# Swapping side chains on a relaxase minibinder

The target was a relaxase from Enterobacterales.

Target sequence: MLIRVKGYNDGGKEYLEEGKKNGRDLTREELDDRVILYGDLDLTQMIYRQIPDKGQERYVSFTLSFREEYVANETLLAITQEFKDFLMYAYEEEEYNFYAEAHIPKIKFLPDQKTGKMIERKPHIHILVPRKICYPAGK

Starting minibinder: QFITKEGNVYTIPWKGVQLDIEADEEQEILFRLYQLVAKIKEKDLTEEQKEQLKQIHREELDDLFNFNQ

Structure prediction before any mutation:
């Protein structure tokens, strides 16, 4: 499993739901089954959009890319829990927002846009974390 | 049982899969956070020692995310 980290200003929901910016003629629905692993995407978008937009990155995206052709949903859930637990280890759950969904390929092979060589598509976990830490009232 | 490295990629066993972390500046922090949490869970530490390691974890993560800009 490869982990990649990148910050963004906006557009996370549109990418996950519709596949905008994937550079292909296929929709997210045609490419992948989406499985929610943790949280609420609308809430996550609402939180990072509350950060005043000064052109800065408002959320961090993690992409967990698997080498395996198949990963059971139970395993995807467990990996997501362990990733969240290690990443946010020193934080209380109420202090942060965390969203995760898996993309399970419906189309297993696609040509690489540059080389035309067939690329095998593997499961990915996409994780969004707004760059906002909140302190709960009453503690 | 070993964490392995090939080129700039660390490989870590994780729930029956292999976790690969690229060793660039941002992803190197993730690898250090993983090792830190693993050390906390594997050793008998005093509460003071655990709190010190948690403080390091918060500082490392803030460097990655730049929280509360």
């Amino acid at each position: 499993m490869l982990i990649r980290v990148k910050g963004y200003n906006d557009g996370g929901k549109e990418y996950l739901e519709e596949g905008k910016k994937n550079g292909r003629d296929l929709t997210r629905e045609e490419l992948d089954d989406r499985v929610i692993l943790y949280g609420d995407l609308d809430l996550t978008q609402m939180i990072y959009r509350q950060i005043p937009d000064k052109g800065q990155e408002r959320y961090v995206s993690f992409t967990l890319s698997f080498r395996e052709e198949y990963v059971a949903n139970e395993t995807l859930l467990a990996i997501t829990q362990e990733f969240k637990d290690f990443l946010m280890y020193a934080y209380e759950e109420e202090e942060y927002n965390f969203y995760a969904e898996a993309h399970i390929p419906k189309i297993k092979f696609l040509p690489d846009q540059k080389t035309g060589k067939m690329i095998e598509r593997k499961p990915h976990i996409h994780i969004l974390v707004p760059r906002k830490i909140c302190y709960p009232a009453g503690k | 049982q070993f964490i392995t490295k090939e080129g700039n990629v660390y490989t870590i066993p994780w729930k029956g899969v292999q976790l690969d972390i690229e060793a660039d500046e941002e992803q190197e922090i993730l690898f250090r956070l993983y090792q830190l949490v693993a050390k906390i869970k594997e050793k008998d530490l005093t509460e003071e020692q655990k709190e010190q390691l948690k403080q390091i974890h918060r500082e490392e993560l803030d460097d990655l995310f730049n929280f509360n800009q």

Every structure and outcome here came from computer prediction, not from an experiment.

## I21→K + R58→A

The predicted effect of I21→K + R58→A was negative, so the starting design remained the baseline. Binder R58, on the second helix, had hydrogen-bonded to the backbone of target A90 and formed a salt bridge with target E95, neither of which an alanine side chain can do. Loop residue I21 had only grazed target I3. The candidate could not be placed reliably.

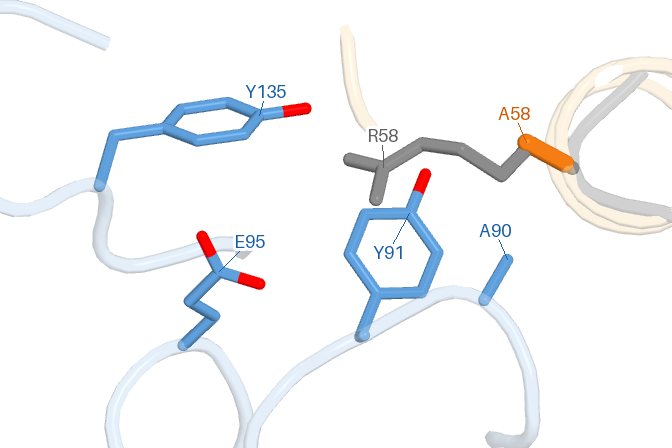
R58→A beside target A90, Y91 and E95, with the old side chain gray, the new one orange and target residues blue. The close-ups each come from a single predicted structure, whose polar contacts are dashed; the description keeps to bonds found in a majority of the models.

## D20→I + H57→E

D20→I + H57→E had a strongly negative predicted effect, leaving the binding mode uncertain. Binder D20, on the third strand, had paired with the backbone of target M1 and I3 and made a salt bridge to target R67. Binder H57, on the second helix, had rested against target Y89 and A90. Losing the salt bridge or putting a charge beside that nonpolar surface may have hurt.

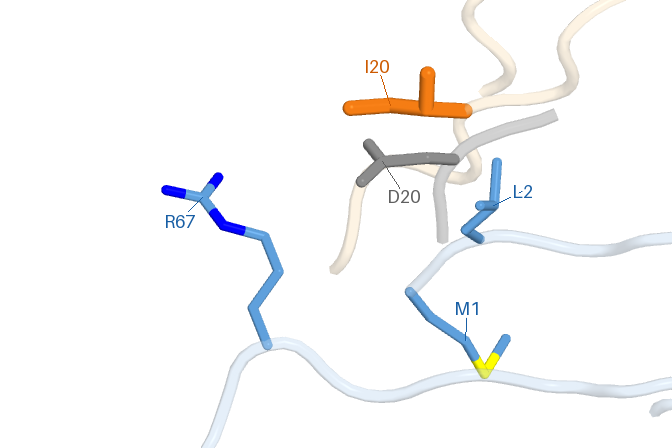
D20→I with target M1, L2 and R67.

## E26→K + L61→A

With E26→K + L61→A, the predicted effect was positive, and this candidate became the baseline. On the binder's first helix, E26 had lacked a stable partner, whereas lysine lay against target V5 and K6 and formed a salt bridge with target E57. On the second helix, the small A61 gave up leucine's contacts with target L87 and M88 but kept target Y91. The binder shifted, and its D62 gained hydrogen bonds to that tyrosine. Charge pairing, a closer fit or both could explain the gain.

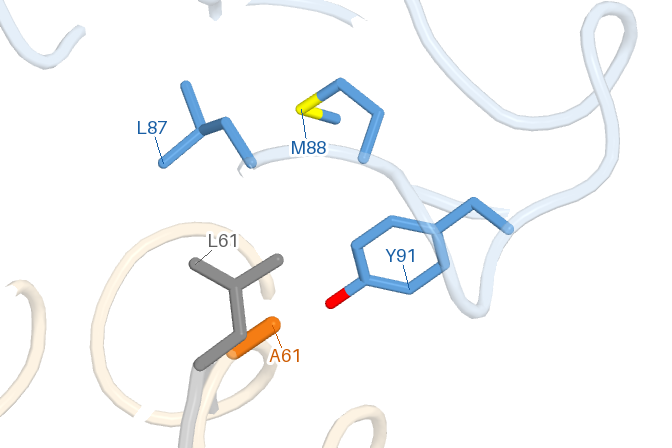
L61→A with target L87, M88 and Y91.

## E22→D + K26→I + V37→P

The predicted effect of E22→D + K26→I + V37→P was sharply negative, and no dependable pose emerged. The swaps shortened a binder loop residue paired with target R4 and removed the charge facing target E57. They also put proline in the first helix, where it probably disturbed the stretch lying on target F86 and Y89.

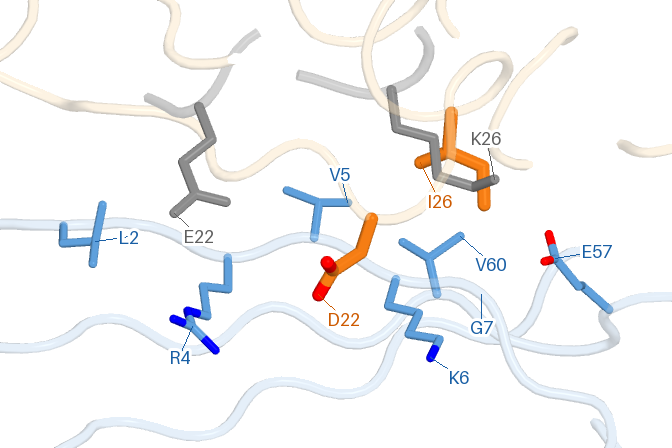
K26→I and E22→D with target R4, V5, K6 and E57.

## A23→P + K26→S + H57→Y

For A23→P + K26→S + H57→Y, the predicted effect was negative. Binder S26 still touched target V5, but the salt bridge to target E57 disappeared, a plausible cost. Binder Y57 kept histidine's contacts, and loop position 23 had no lasting partner either way. The pose also moved, breaking backbone hydrogen bonds from binder A61 and D62 to target Y91.

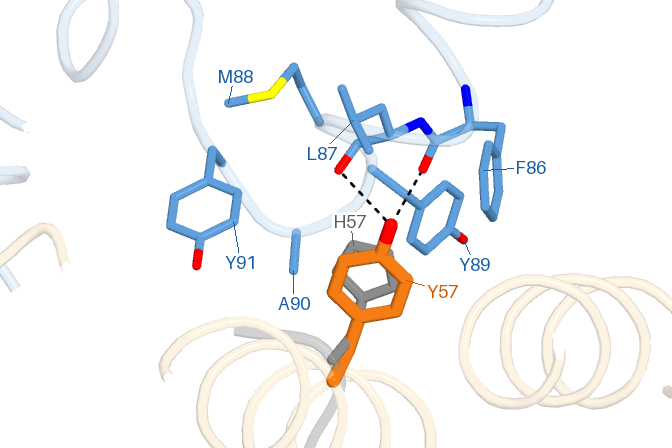
H57→Y with target F86, L87, Y89 and A90.

## H57→F + N66→G

H57→F + N66→G came out neutral in predicted effect, and the baseline stood. Binder F57 traded a hydrogen bond to the backbone of target F86 for packing against target F86 and L87, while still touching target Y89. In the binder's tail loop, G66 lost asparagine's contact with target I133. Gains and losses may have cancelled.

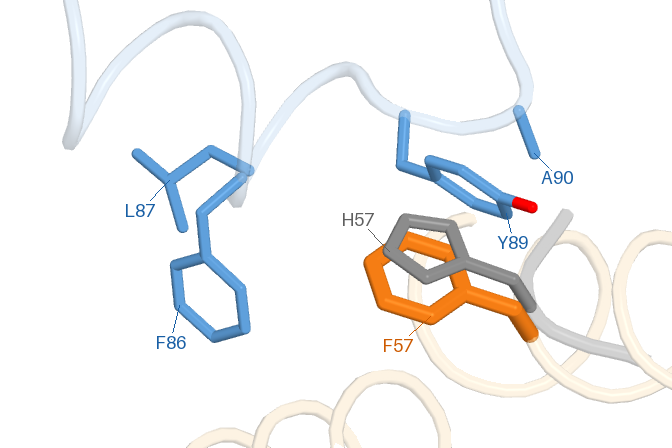
H57→F with target F86, L87 and Y89.

## D20→P + V37→L + H57→F

The predicted effect of D20→P + V37→L + H57→F was positive, and all three swaps entered the baseline. Proline has no backbone NH to donate, and binder P20 lay against target L2 and R4 instead of pairing with the target strand. That pairing slid along the binder: G16 now hydrogen-bonded to target M1, and Q18 to target I3.

Meanwhile, binder L37 and F57 both leaned on target F86. The new strand alignment and this hydrophobic cover may each have helped.

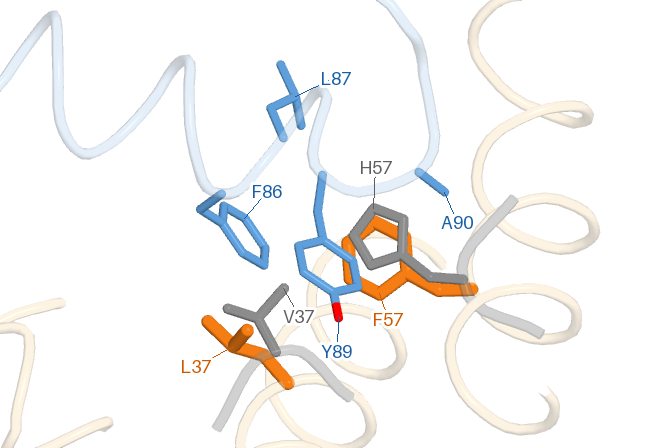
H57→F and V37→L with target F86, L87 and Y89.

## Q27→N + F57→V + R58→F

Q27→N + F57→V + R58→F produced a large negative predicted effect. Binder Q27 had reached from the first helix to hydrogen-bond with the backbone of target I3 and V5, and the shorter asparagine apparently could not. Binder V57 fell away from target F86. Binder F58 still covered target A90 and Y91 but lost arginine's hydrogen bonds and its salt bridge to target E95.

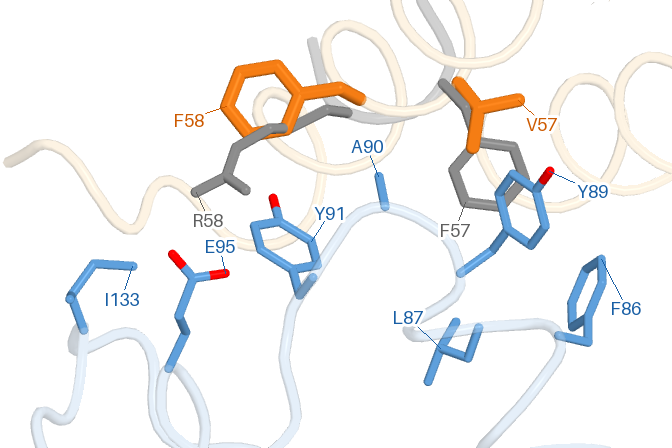
R58→F and F57→V with target F86, Y89, A90, Y91 and E95.

## P20→S + F57→H

The predicted effect was negative for P20→S + F57→H. With a backbone NH available again, binder S20 paired with target M1 and I3, and the bonds from binder G16 to target M1 and binder Q18 to target I3 vanished. This suggested that proline had been setting the strand alignment. Binder H57 also lost phenylalanine's packing on target F86, so either swap could have mattered.

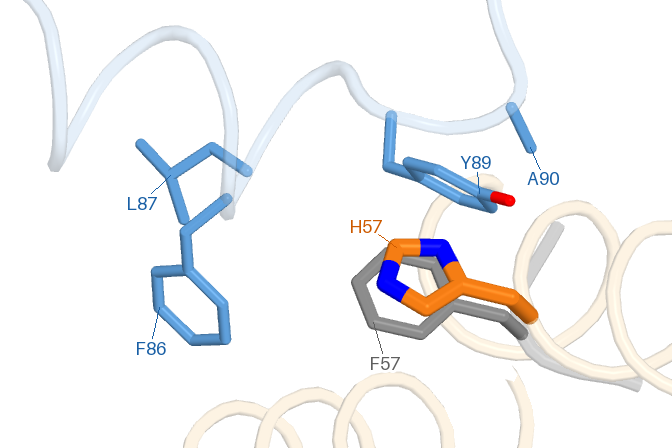
F57→H with target F86 and Y89.

## K26→E + K54→Q

K26→E + K54→Q gave a negative predicted effect. Binder E26 put a negative charge near target E57, turning a salt bridge into a likely repulsion. On the second helix, binder Q54 gained a hydrogen bond to target Y89 but lost touch with target A90. The charge reversal seemed the likelier cause, though it was not tested alone.

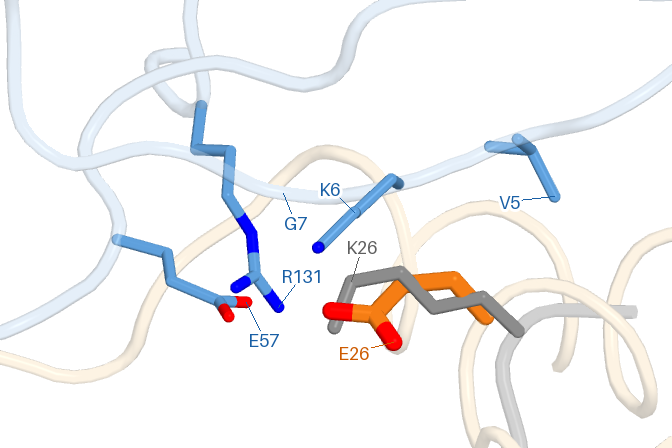
K26→E with target V5, K6 and E57.

## V17→K + L30→E

For V17→K + L30→E, the predicted effect was heavily negative, with no trustworthy placement of the binder. Its strand residue V17 had sat on target I3, and its helix residue L30 on target I3, F62 and F86. Burying charges against such oily side chains means stripping away their water, which probably made this surface hard to cover.

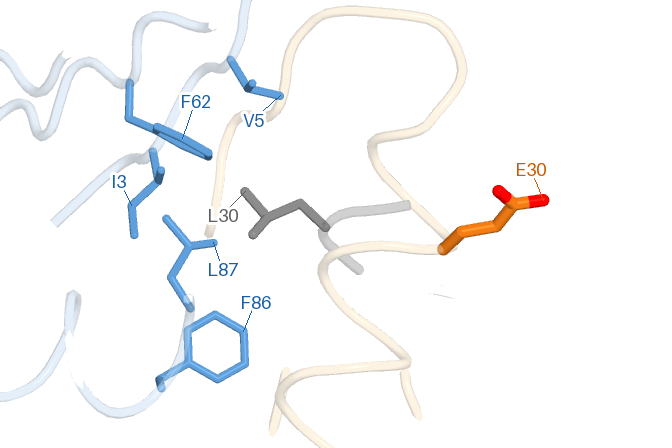
L30→E, overlaid on the baseline's pose, with target I3, F62 and F86.

## K15→E + L64→S

The predicted effect of K15→E + L64→S was strongly negative. Binder loop residue K15 had formed a salt bridge with target E82, and the backbone of binder L64, late in the second helix, had bonded to target R131. Neither replacement held a steady contact. The binder shifted and loosened its grip around target R4, V5 and K6, which may have added to the cost.

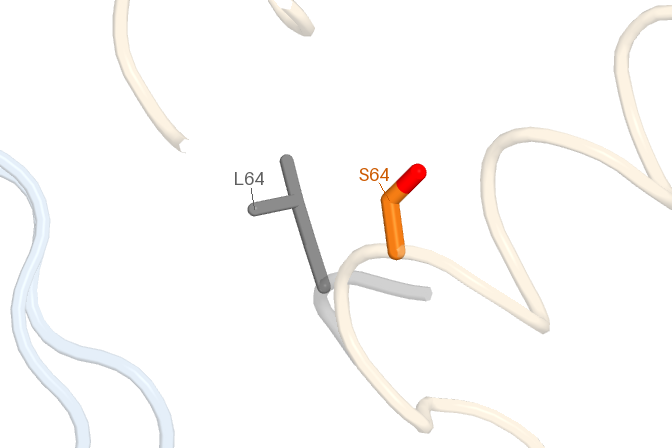
L64→S, with the old binder overlaid on the new pose and no target residue near enough to draw.

## F65→L + N66→G

F65→L + N66→G had a positive predicted effect and became the new baseline. At the end of the binder's second helix, L65 kept phenylalanine's packing on target F62, L87, M88 and V129 while letting go of target V60, Y91 and K132. Binder G66 only brushed target R131, and binder L64 gained contact with target F62. A smaller hydrophobic side chain next to a flexible glycine may have let the helix end settle better.

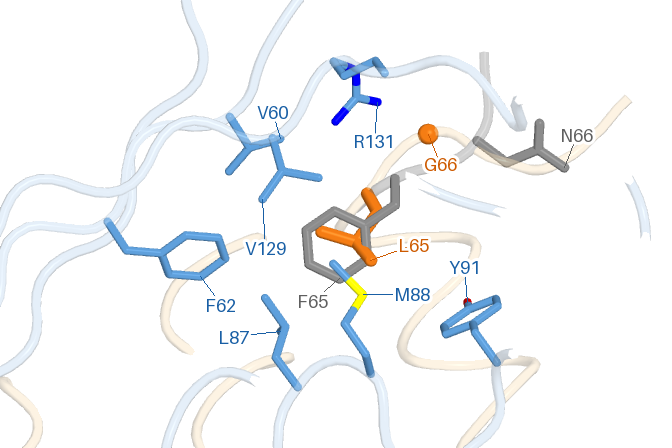
F65→L and N66→G with target F62, L87, M88, V129 and R131.

## K15→L + L19→V

With K15→L + L19→V, the predicted effect was neutral, so neither swap was kept. Binder L15 lost the salt bridge to target E82, and strand residue V19 hardly reached target I3, where leucine had packed. Both contacts therefore looked dispensable in this baseline.

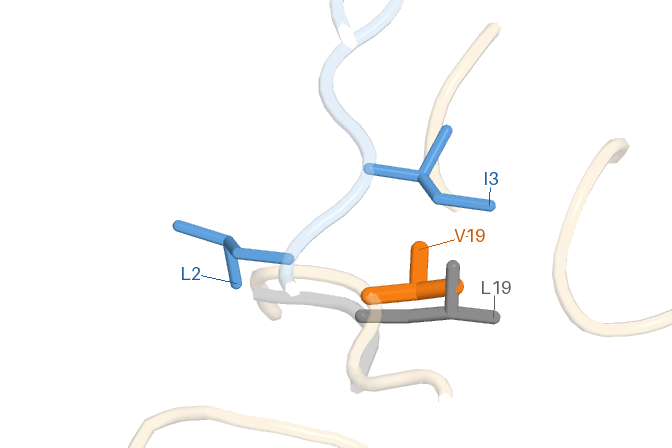
L19→V with target L2 and I3.

## V9→F + L33→W + Y34→W

V9→F + L33→W + Y34→W brought a large negative predicted effect. Both tryptophans on the binder's first helix touched target F86, and W34 also reached target M1, I3 and F83. Binder F9, on the second strand, stayed peripheral. The extra bulk may have displaced the pairing strand, since binder G16 lost its bond to target M1 and binder P20 left target R4.

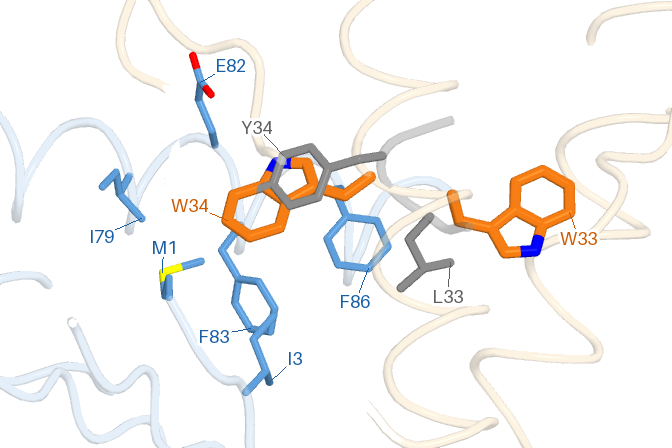
Y34→W and L33→W, with the old binder overlaid on the new pose, beside target M1, I3, F83 and F86.

## Q18→N + L30→P + R58→L

The predicted effect of Q18→N + L30→P + R58→L was severely negative, and the pose was unresolved. Binder Q18 had paired with the target strand through its backbone, which asparagine could in principle also do. Likelier problems were a helix-breaking proline at binder position 30, facing target I3 and F86, and the loss of binder R58's charge beside target E95.

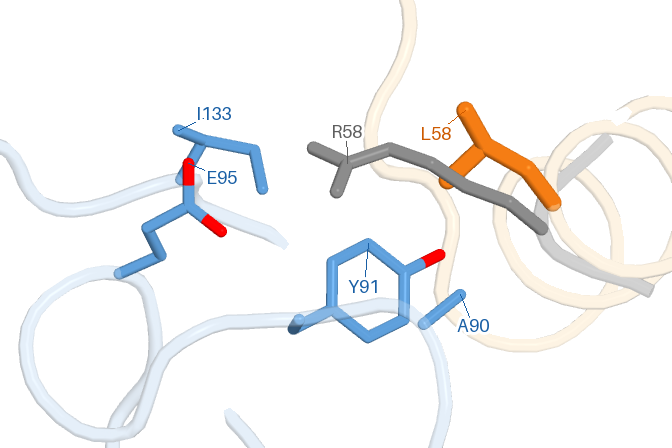
R58→L with target A90, Y91 and E95.

## P20→G + F57→S + L64→E

P20→G + F57→S + L64→E yielded a strongly negative predicted effect and no clear binding mode. Glycine removed the binder's rigid ring beside target L2 and R4, serine took away the aromatic cover on target F86 and Y89, and glutamate put a charge where leucine had met target F62. Any of these could have contributed.

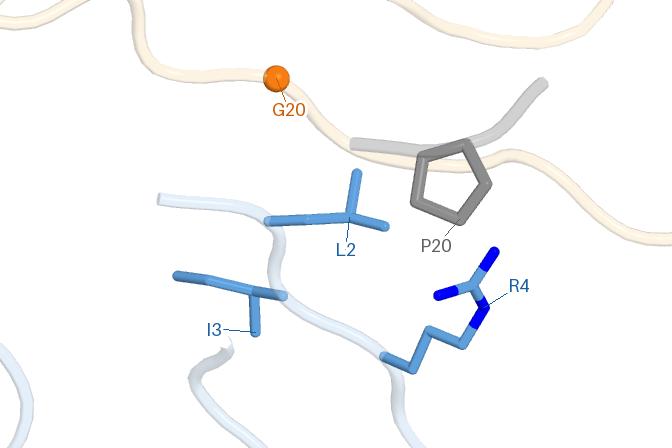
P20→G, overlaid on the baseline's pose, with target L2, I3 and R4.

## D24→S + A61→L + F67→T

For D24→S + A61→L + F67→T, the predicted effect was large and negative. In the binder's tail, F67 had nestled among target Y91, Y96, R131, K132 and I133, whereas threonine found no stable partner, probably a substantial loss. Binder L61 regained target L87, and loop position 24 stayed marginal. Strand contacts with target M1, L2 and I3 also dropped away, for unclear reasons.

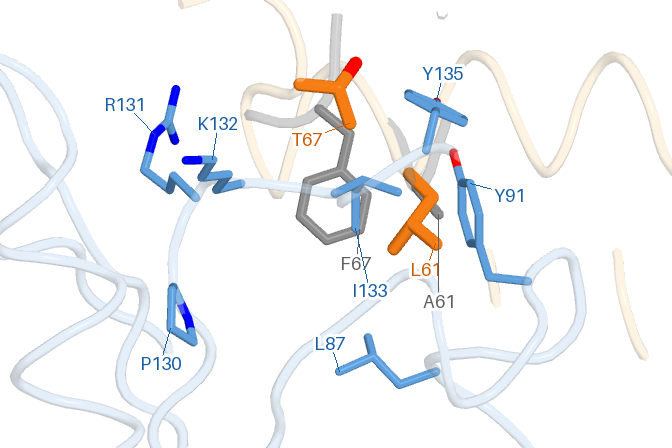
F67→T and A61→L with target L87, Y91, R131, K132 and I133.

## L30→W + L37→F + K54→M

The predicted effect of L30→W + L37→F + K54→M was strongly negative. Binder W30 spread onto target V5, F62 and F83, binder F37 added target Y89, and binder M54 kept lysine's contacts. However, binder Q27 lost its hydrogen bond to target V5, and binder R58 its backbone bond to target Y91. The larger rings may have wedged the helices out of position.

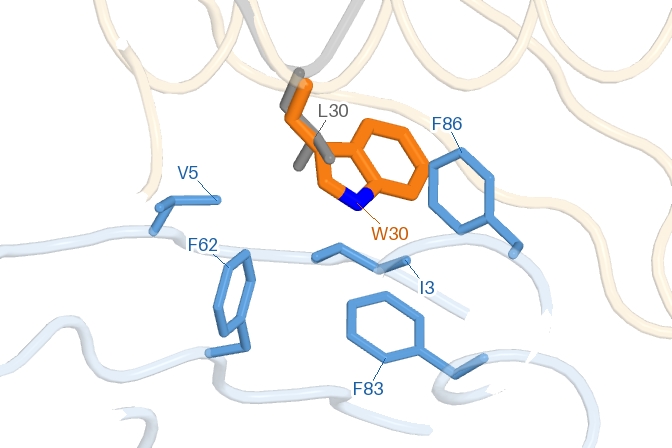
L30→W with target I3, V5, F62, F83 and F86.

## What the predictions favored

The best design carried D20→P + E26→K + V37→L + H57→F + L61→A + F65→L + N66→G. It was predicted to be far better than the start, with a confidently modelled interface. Because the swaps arrived in groups, none could be credited alone.

Final minibinder: QFITKEGNVYTIPWKGVQLPIEADEKQEILFRLYQLLAKIKEKDLTEEQKEQLKQIFREEADDLLGFNQ

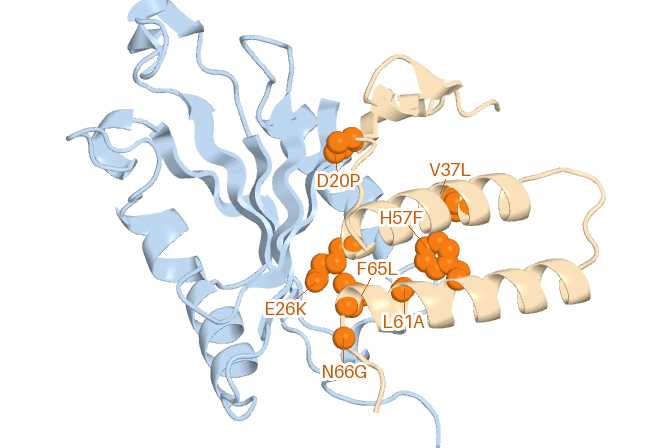
The final complex, with the target pale blue, the binder pale orange and side chains changed from the start as orange spheres.

Along the target's first strand, the predictions favored backbone pairing through binder G16 and Q18, followed by proline at 20 and a glutamine at 27 long enough to reach the target backbone. They favored positive charges at binder positions 26 and 58, opposite target E57 and E95, while binder K15's salt bridge appeared optional.

On the hydrophobic surface spanning target I3, F62 and F86 through Y91, the preferred binder had leucines at 30, 37, 64 and 65, a small alanine at 61, and phenylalanines at 57 and 67. Candidates fared worse when they put charges against this surface, or prolines or tryptophans in the contacting stretch of the first helix. Overall, the predictions favored snug hydrophobic packing that left the surrounding hydrogen bonds intact.